# Tuning a nanobody against an Albimonas Fis-family regulator

Target, a Fis-family regulatory protein from Albimonas: MRTRFGTGESDASAADVRLRLVGTDGHVRPLEEIESETIRFAINRYGGNLSEAARRLGIGRSTLYRRLGGDG

Starting nanobody, numbered sequentially along the chain: QVQLVESGGGSVQPGESLRLSCQASGRLSSLNMVAWYRQAPGKQRELVARIYGNGFENYGDSAWGRFTISRDNTRNTVYLQMTSLNVEDTAVYYCNGVRFNYDDDGPDEHYWGRGTQVTVSS

Co-folded model of the target and the binder:
Amino acid sequence: MRTRFGTGESDASAADVRLRLVGTDGHVRPLEEIESETIRFAINRYGGNLSEAARRLGIGRSTLYRRLGGDG
Amino acid sequence: QVQLVESGGGSVQPGESLRLSCQASGRLSSLNMVAWYRQAPGKQRELVARIYGNGFENYGDSAWGRFTISRDNTRNTVYLQMTSLNVEDTAVYYCNGVRFNYDDDGPDEHYWGRGTQVTVSS
Repeated sequence: MRTRFGTGESDASAADVRLRLVGTDGHVRPLEEIESETIRFAINRYGGNLSEAARRLGIGRSTLYRRLGGDG
Repeated sequence: QVQLVESGGGSVQPGESLRLSCQASGRLSSLNMVAWYRQAPGKQRELVARIYGNGFENYGDSAWGRFTISRDNTRNTVYLQMTSLNVEDTAVYYCNGVRFNYDDDGPDEHYWGRGTQVTVSS
């Protein structure tokens, strides 16, 4: 699984992942956007293992499920 | 209950495209996640693509950049658009639907189709 945080890229280590806090308009990004990017990264990094992603993010499984599952 | 039926498989030459369909007999919107997996002879089943109820998409390494998953709730169908196919894409492709169990004590509900064969050969 693959993902990339933010729009900027720099010469960084093997953990070449950067979280952009400031948007293209020069202001702090909405927390919900930052949270969504972080969640997407985690589920990609842990192979879609949602229990592991939730554990590493420090949130409950039901919390992660509510963010991913829609109102079905 | 939800039943999933895959279609659109077939034989094609390298470089060609195919679109797979996974049609749900119940409400597709009741599934919190739908994925395509594939299994070639002698290999382990692997993730191809996944789409969540909120619209997030994941792709397996072999599919990234070439395949696109999409969902049409009005047609109760999930699609896998495959382009630039090569021989290594030959496999049976399976649709997997998941209904999340929000209780900490219970497993999610999984639904599987029977699969559709994709064969890429020159």

All structures and effects on binding here are computed, and none has been measured.

## Design 1

N54P and N58Q alter CDR2. The nanobody's Asn54 hydrogen-bonds to the backbone of target Arg67 and Leu68, while its Asn58 bonds to target Asn44.

The pair is predicted to diminish binding sharply, and no reliable pose emerges. Proline lacks both a backbone NH and a polar side chain, so it may break the bonds at position 54.

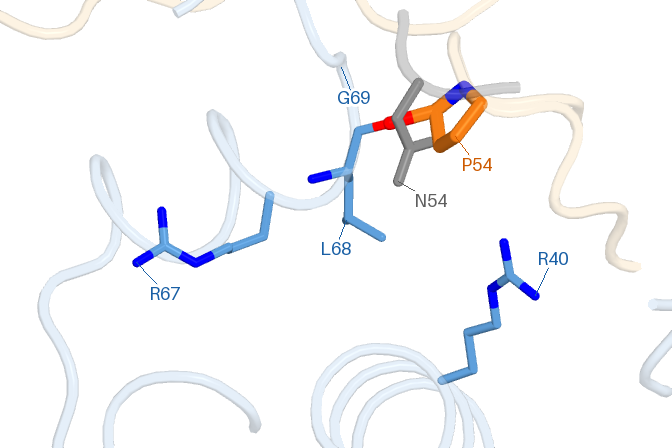
N54P near target Arg67 and Leu68, with the old side chain gray, the new one orange and target residues blue. Dashes in these pictures mark polar contacts in a single prediction; some don't hold up in repeat predictions, and the text doesn't count them.

## Design 2

E57D shortens a CDR2 residue whose backbone bonds to target Arg40. F100N replaces a CDR3 ring resting on target Leu50, Tyr65, Leu68 and Gly69.

Together they are computed to be highly unfavorable, leaving the placement uncertain. A small amide probably covers this hydrophobic patch poorly.

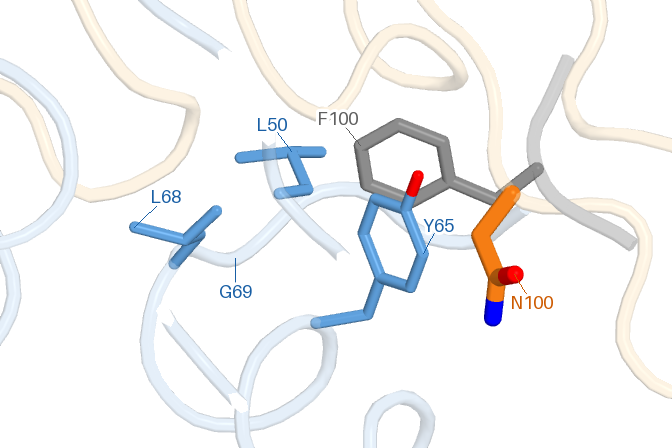
F100N beside target Leu50, Tyr65 and Leu68.

## Design 3

N58Q returns, now with Y102F in CDR3. The outgoing Asn58 contacts target Met1 and Asn44, and Tyr102 lies against target Tyr65 and Arg66.

This design is predicted to boost binding and becomes the parent. Gln58 packs on target Ile43 and bonds to its backbone, while Phe102 adds target Ser62 to its contacts. Either could explain the gain, and glutamine's acceptance here points to proline as the problem in Design 1.

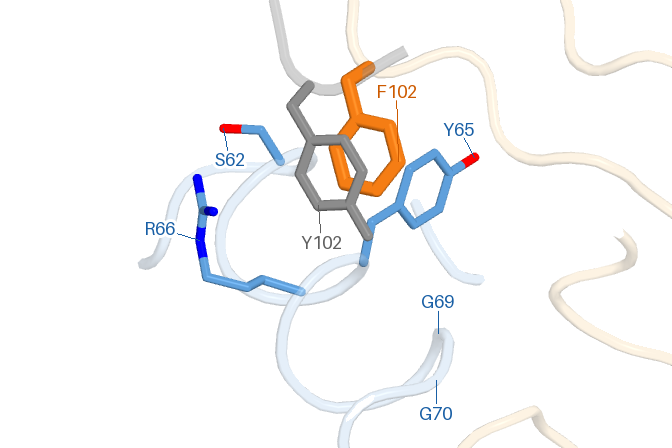
Y102F with target Ser62, Tyr65 and Arg66.

## Design 4

N101D, F102D and D104K rearrange the charges in CDR3. The parent's Asn101 bonds through its backbone to target Arg61, which Asp104 only grazes, and its Phe102 covers target Ser62, Tyr65 and Arg66.

Predicted binding is greatly diminished, with no dependable pose. Despite the nearby arginines, aspartate may be too short to replace the ring's packing.

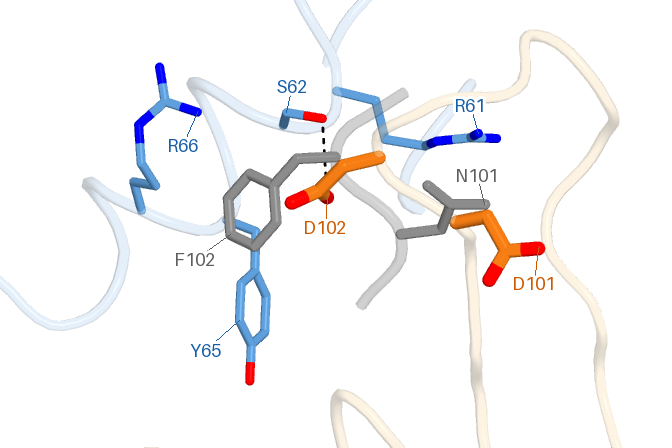
F102D and N101D near target Arg61, Tyr65 and Arg66.

## Design 5

S29Q changes a CDR1 residue with no stable contact, and F56W, E57I and Q58L rewrite part of CDR2. The parent's Phe56 sits on target Ser36, Arg40 and Leu68, its Glu57 skims target Arg40, and its Gln58 engages target Ile43.

The set is computed to be favorable and is carried forward. Trp56 also reaches target Ile39 and Ile43, and Leu58 settles on target Asn44. Gln29 and Ile57 make no lasting contact, but the nanobody's Met33 now meets target Leu50 and its Arg50 bonds to the backbone of target Gly48. Fuller coverage of the helix by tryptophan is one plausible contributor.

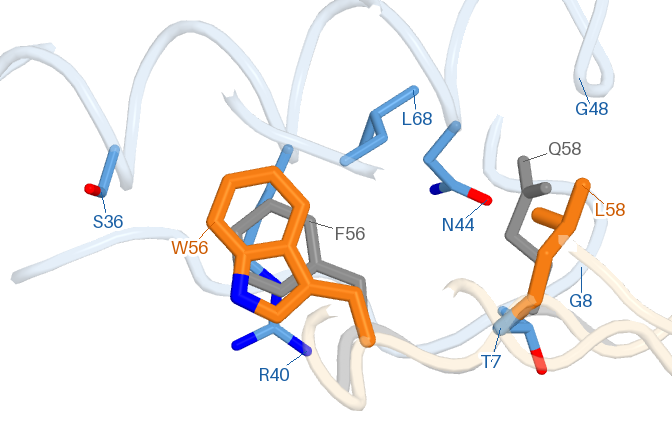
F56W and Q58L with target Ser36, Arg40, Asn44 and Leu68.

## Design 6

R50D and W56G replace two CDR2 side chains: the arginine bonded to target Gly48 and the tryptophan spanning target Ser36, Ile39, Arg40, Ile43 and Leu68.

The mutations are predicted to diminish binding severely. Asp50 only brushes target Ile43, Gly56 loses contact, and the nanobody shifts, breaking its Gly53 bond to target Leu68. The lost side chains probably help hold CDR2 in register.

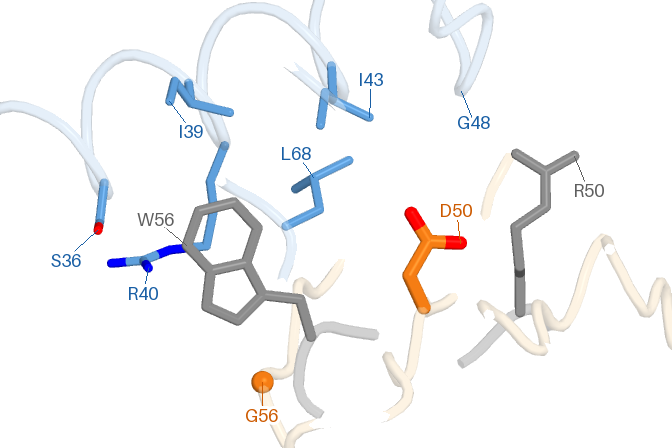
W56G and R50D near target Ile39, Ile43, Gly48 and Leu68.

## Design 7

N32G removes a CDR1 side chain that touches target Gly69. In CDR3, F102K replaces the ring on target Tyr65 and Arg66, and D108N neutralizes a residue hydrogen-bonded to target Tyr65.

A boost in binding is predicted, making this the new parent. Lys102 preserves the packing and adds a bond to the backbone of target Gly70, while Asn108 keeps its bond. CDR3 loses backbone bonds to target Arg61, but CDR1 catches the target's tail: its Arg27 forms a salt bridge with target Asp71, and its Gln29 and Ser30 pair with the backbone of target Asp71 and Gly72. Glycine may make room for the tail while lysine tethers it.

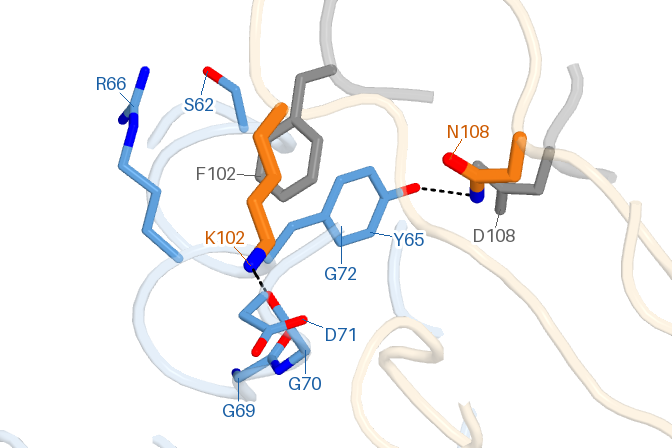
F102K and D108N with target Tyr65, Arg66 and Gly70.

## Design 8

Q29E, G32I, W56A and K102I span all three CDRs. The parent's Gln29, Gly32 and Lys102 border the target's tail, and its Trp56 covers the helix around target Ile39.

The combination is computed to be strongly unfavorable and yields no trustworthy pose. Lost tryptophan packing, crowding at position 32 and the missing lysine amine could all contribute.

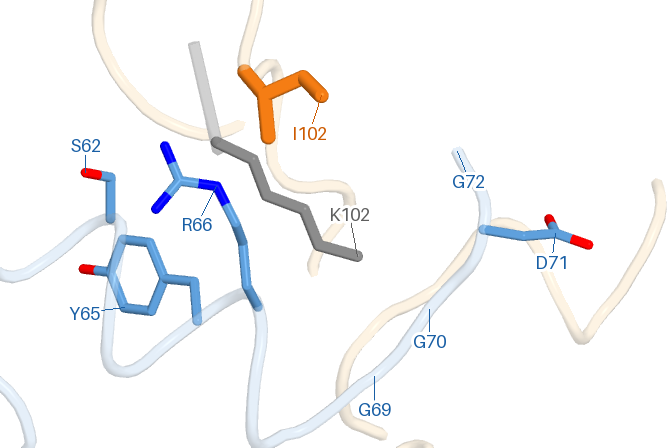
K102I laid onto the parent's pose, near target Tyr65, Arg66 and Gly70.

## Design 9

Here the mutations are I57L, L58F, F100Y and D105G. The parent's Ile57 grazes target Arg40, its Leu58 meets target Asn44, its Phe100 rests on target Leu50, Tyr65 and Leu68, and its Asp105 has no stable partner.

Binding is predicted to diminish substantially. Contacts at positions 57, 58 and 105 are unchanged, but Tyr100 loses target Leu50 and the nanobody's hold on target Gly72 slips. The hydroxyl may suit this nonpolar patch poorly, though the modest contact changes do not fully explain the drop.

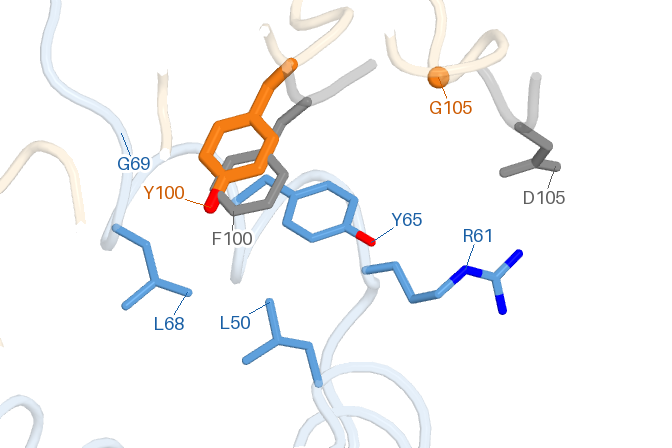
F100Y and D105G with target Leu50, Arg61, Tyr65 and Leu68.

## Design 10

L58S and K102N put short polar residues in place of the leucine on target Asn44 and the lysine that reaches target Tyr65, Arg66 and Gly70.

The result is computed to be unfavorable. Ser58 has no steady partner, and Asn102 only skims the helix, without the bond to target Gly70. Both probably lack the necessary reach.

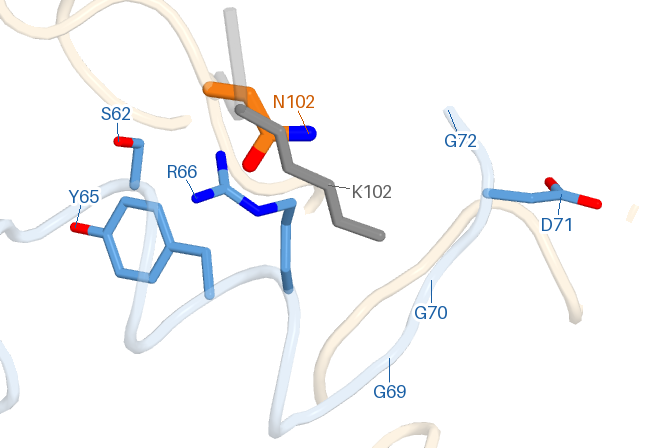
K102N near target Tyr65, Arg66 and Gly70.

## Design 11

R50E, G53L and N54Y change three CDR2 residues that hydrogen-bond to the target backbone, at Gly48, at Leu68, and at Arg67 and Leu68, respectively.

They are predicted to diminish binding steeply, and no convincing pose is found. Glutamate cannot donate arginine's bond, and bulky side chains may crowd the close backbone pairing.

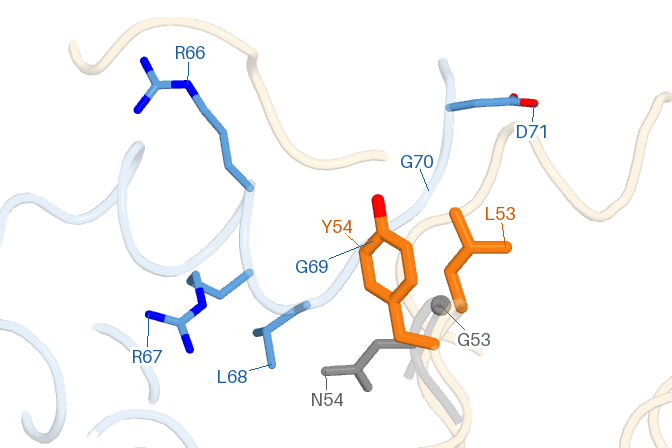
N54Y and G53L laid onto the parent's pose, beside target Arg67 and Leu68.

## Design 12

R27K and S30N alter the CDR1 partners of target Asp71 and Gly72. N54P again replaces the asparagine bonded to target Arg67 and Leu68.

This trio is computed to be very unfavorable. Lys27 forms no salt bridge, Asn30 merely grazes the tail, and Pro54 touches target Leu68 without either hydrogen bond. Packing alone seems a poor substitute for these polar links.

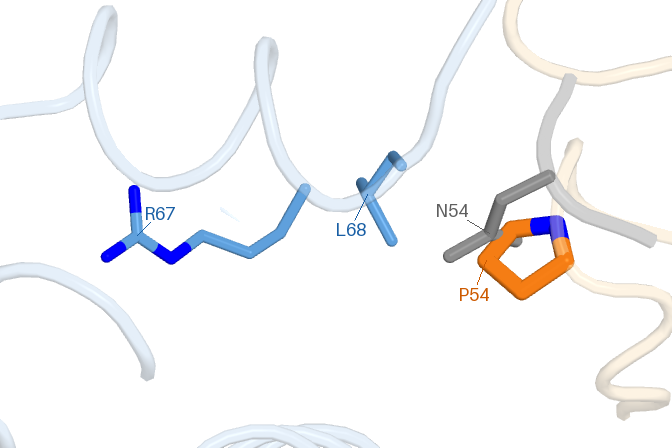
N54P with target Arg67 and Leu68.

## Design 13

G32N, W56F, K102Y and N108D restore four starting residues. In the parent, Gly32 skirts target Gly69, Trp56 spans the helix around target Ile39, Lys102 bonds to target Gly70, and Asn108 bonds to target Tyr65.

The reversion is predicted to diminish binding. Phe56 retains only target Arg40, and Tyr102 lacks the bond to target Gly70. Asn32 bonds to target Gly69 and CDR3 regains target Arg61, but CDR1 releases target Asp71 and Gly72, apparently a poor trade.

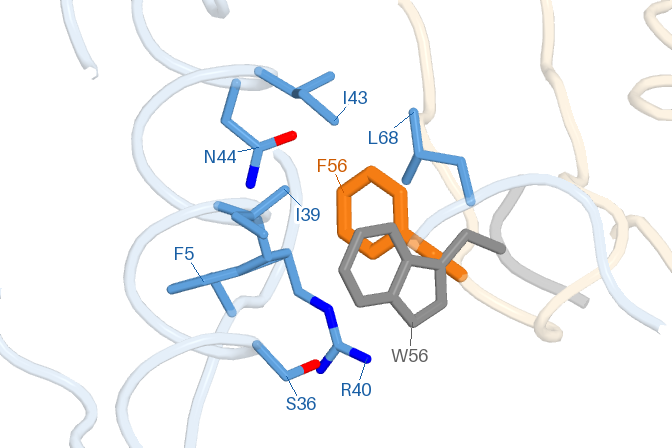
W56F near target Ile39, Arg40, Ile43 and Leu68.

## Design 14

W56F, K102F and N108D revisit the residues touching target Ile43, Gly70 and Tyr65, respectively, while leaving the nanobody's Gly32 in place.

This too is computed to be unfavorable. Phe56 misses target Ile43, Phe102 cannot bond to target Gly70, and Ser30's bond to target Gly72 disappears. The links to target Asp71 survive, unlike in Design 13, hinting that Gly32 helps accommodate the tail.

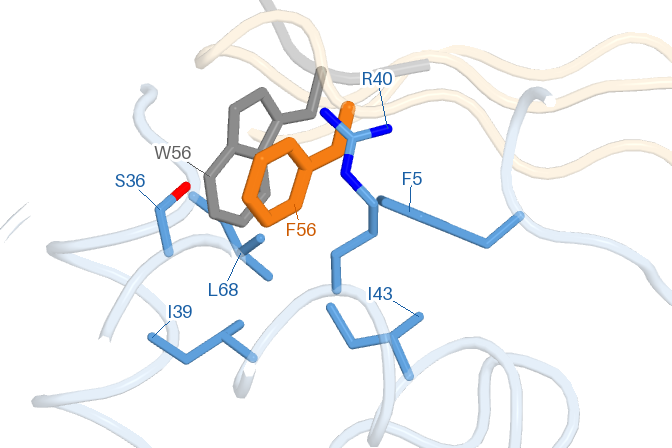
W56F with target Ser36, Ile39, Arg40 and Ile43.

## Design 15

L31P and G32N change CDR1 residues lightly touching the target around Gly70. G53K and N54F replace the CDR2 pair bonded to target Arg67 and Leu68.

The four are predicted to diminish binding drastically, with no credible pose. As in Design 11, bulk at positions 53 and 54 may obstruct the backbone pairing, although proline could also distort CDR1.

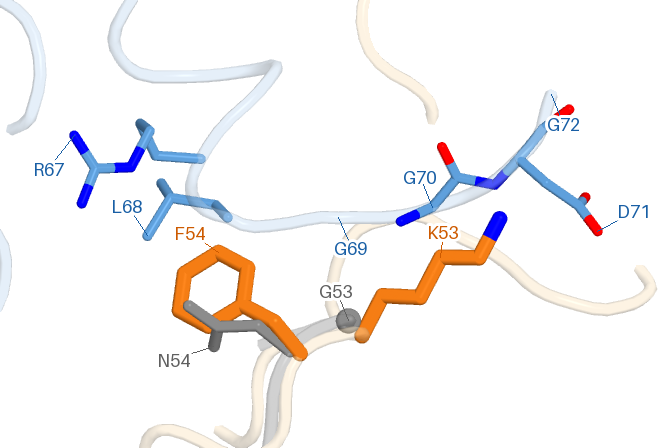
N54F and G53K laid onto the parent's pose, near target Arg67, Leu68 and Gly69.

## Design 16

R27K replaces the arginine paired with target Asp71, and I57P changes a residue at the fringe of target Arg40.

The two are computed to be unfavorable. Lysine again misses the salt bridge, suggesting that positive charge alone is insufficient. Pro57 brushes the target near Gly6 and may bend CDR2, since its neighbors Trp56 and Leu58 lose target Ile43 and Asn44.

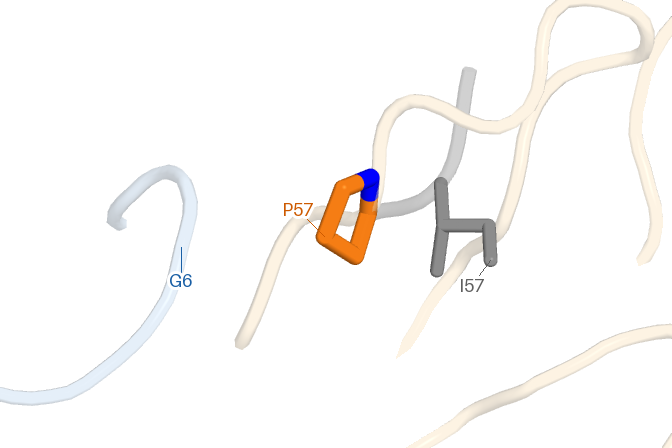
I57P near target Gly6.

## What the predictions favor

The best is Design 7, which carries S29Q, N32G, F56W, E57I, N58L, Y102K and D108N. It is predicted to bind far better than the start, with moderate confidence in its interface.

Final sequence: QVQLVESGGGSVQPGESLRLSCQASGRLQSLGMVAWYRQAPGKQRELVARIYGNGWILYGDSAWGRFTISRDNTRNTVYLQMTSLNVEDTAVYYCNGVRFNKDDDGPNEHYWGRGTQVTVSS

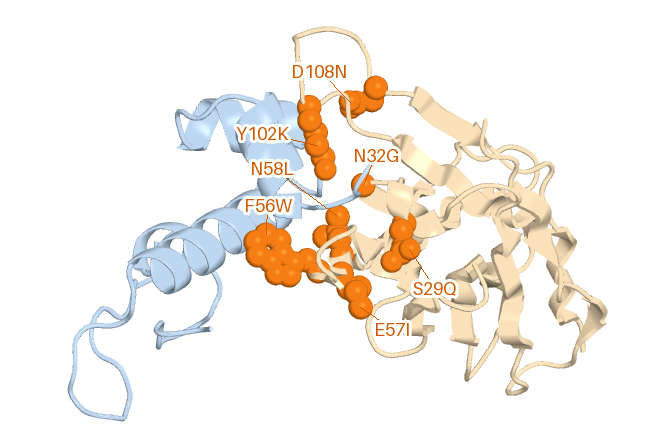
The final complex, with the target pale blue, the nanobody pale orange and side chains that differ from the start as orange spheres.

Because the mutations came in groups, each position's role is an inference. On the target's helices, the predictions favor broad packing: nanobody Trp56 over target Ile39, Arg40 and Ile43, Leu58 on target Asn44, and Phe100 with Tyr52 on target Leu50 and Leu68. They also favor keeping the nanobody's Gly53 and Asn54 against the backbone of target Arg67 and Leu68, and its Arg50 bonded to target Gly48.

The target's tail appears to want room and polar partners. The nanobody supplies these with glycine at 32, arginine at 27 for target Asp71, backbone bonds from 29 and 30, and a long lysine at 102 that crosses target Tyr65 and Arg66 to reach Gly70.

The predictions argue against proline or bulk at nanobody position 54, large side chains at 53, acids at 50, smaller residues at 56, polar groups at 100 and short side chains at 102.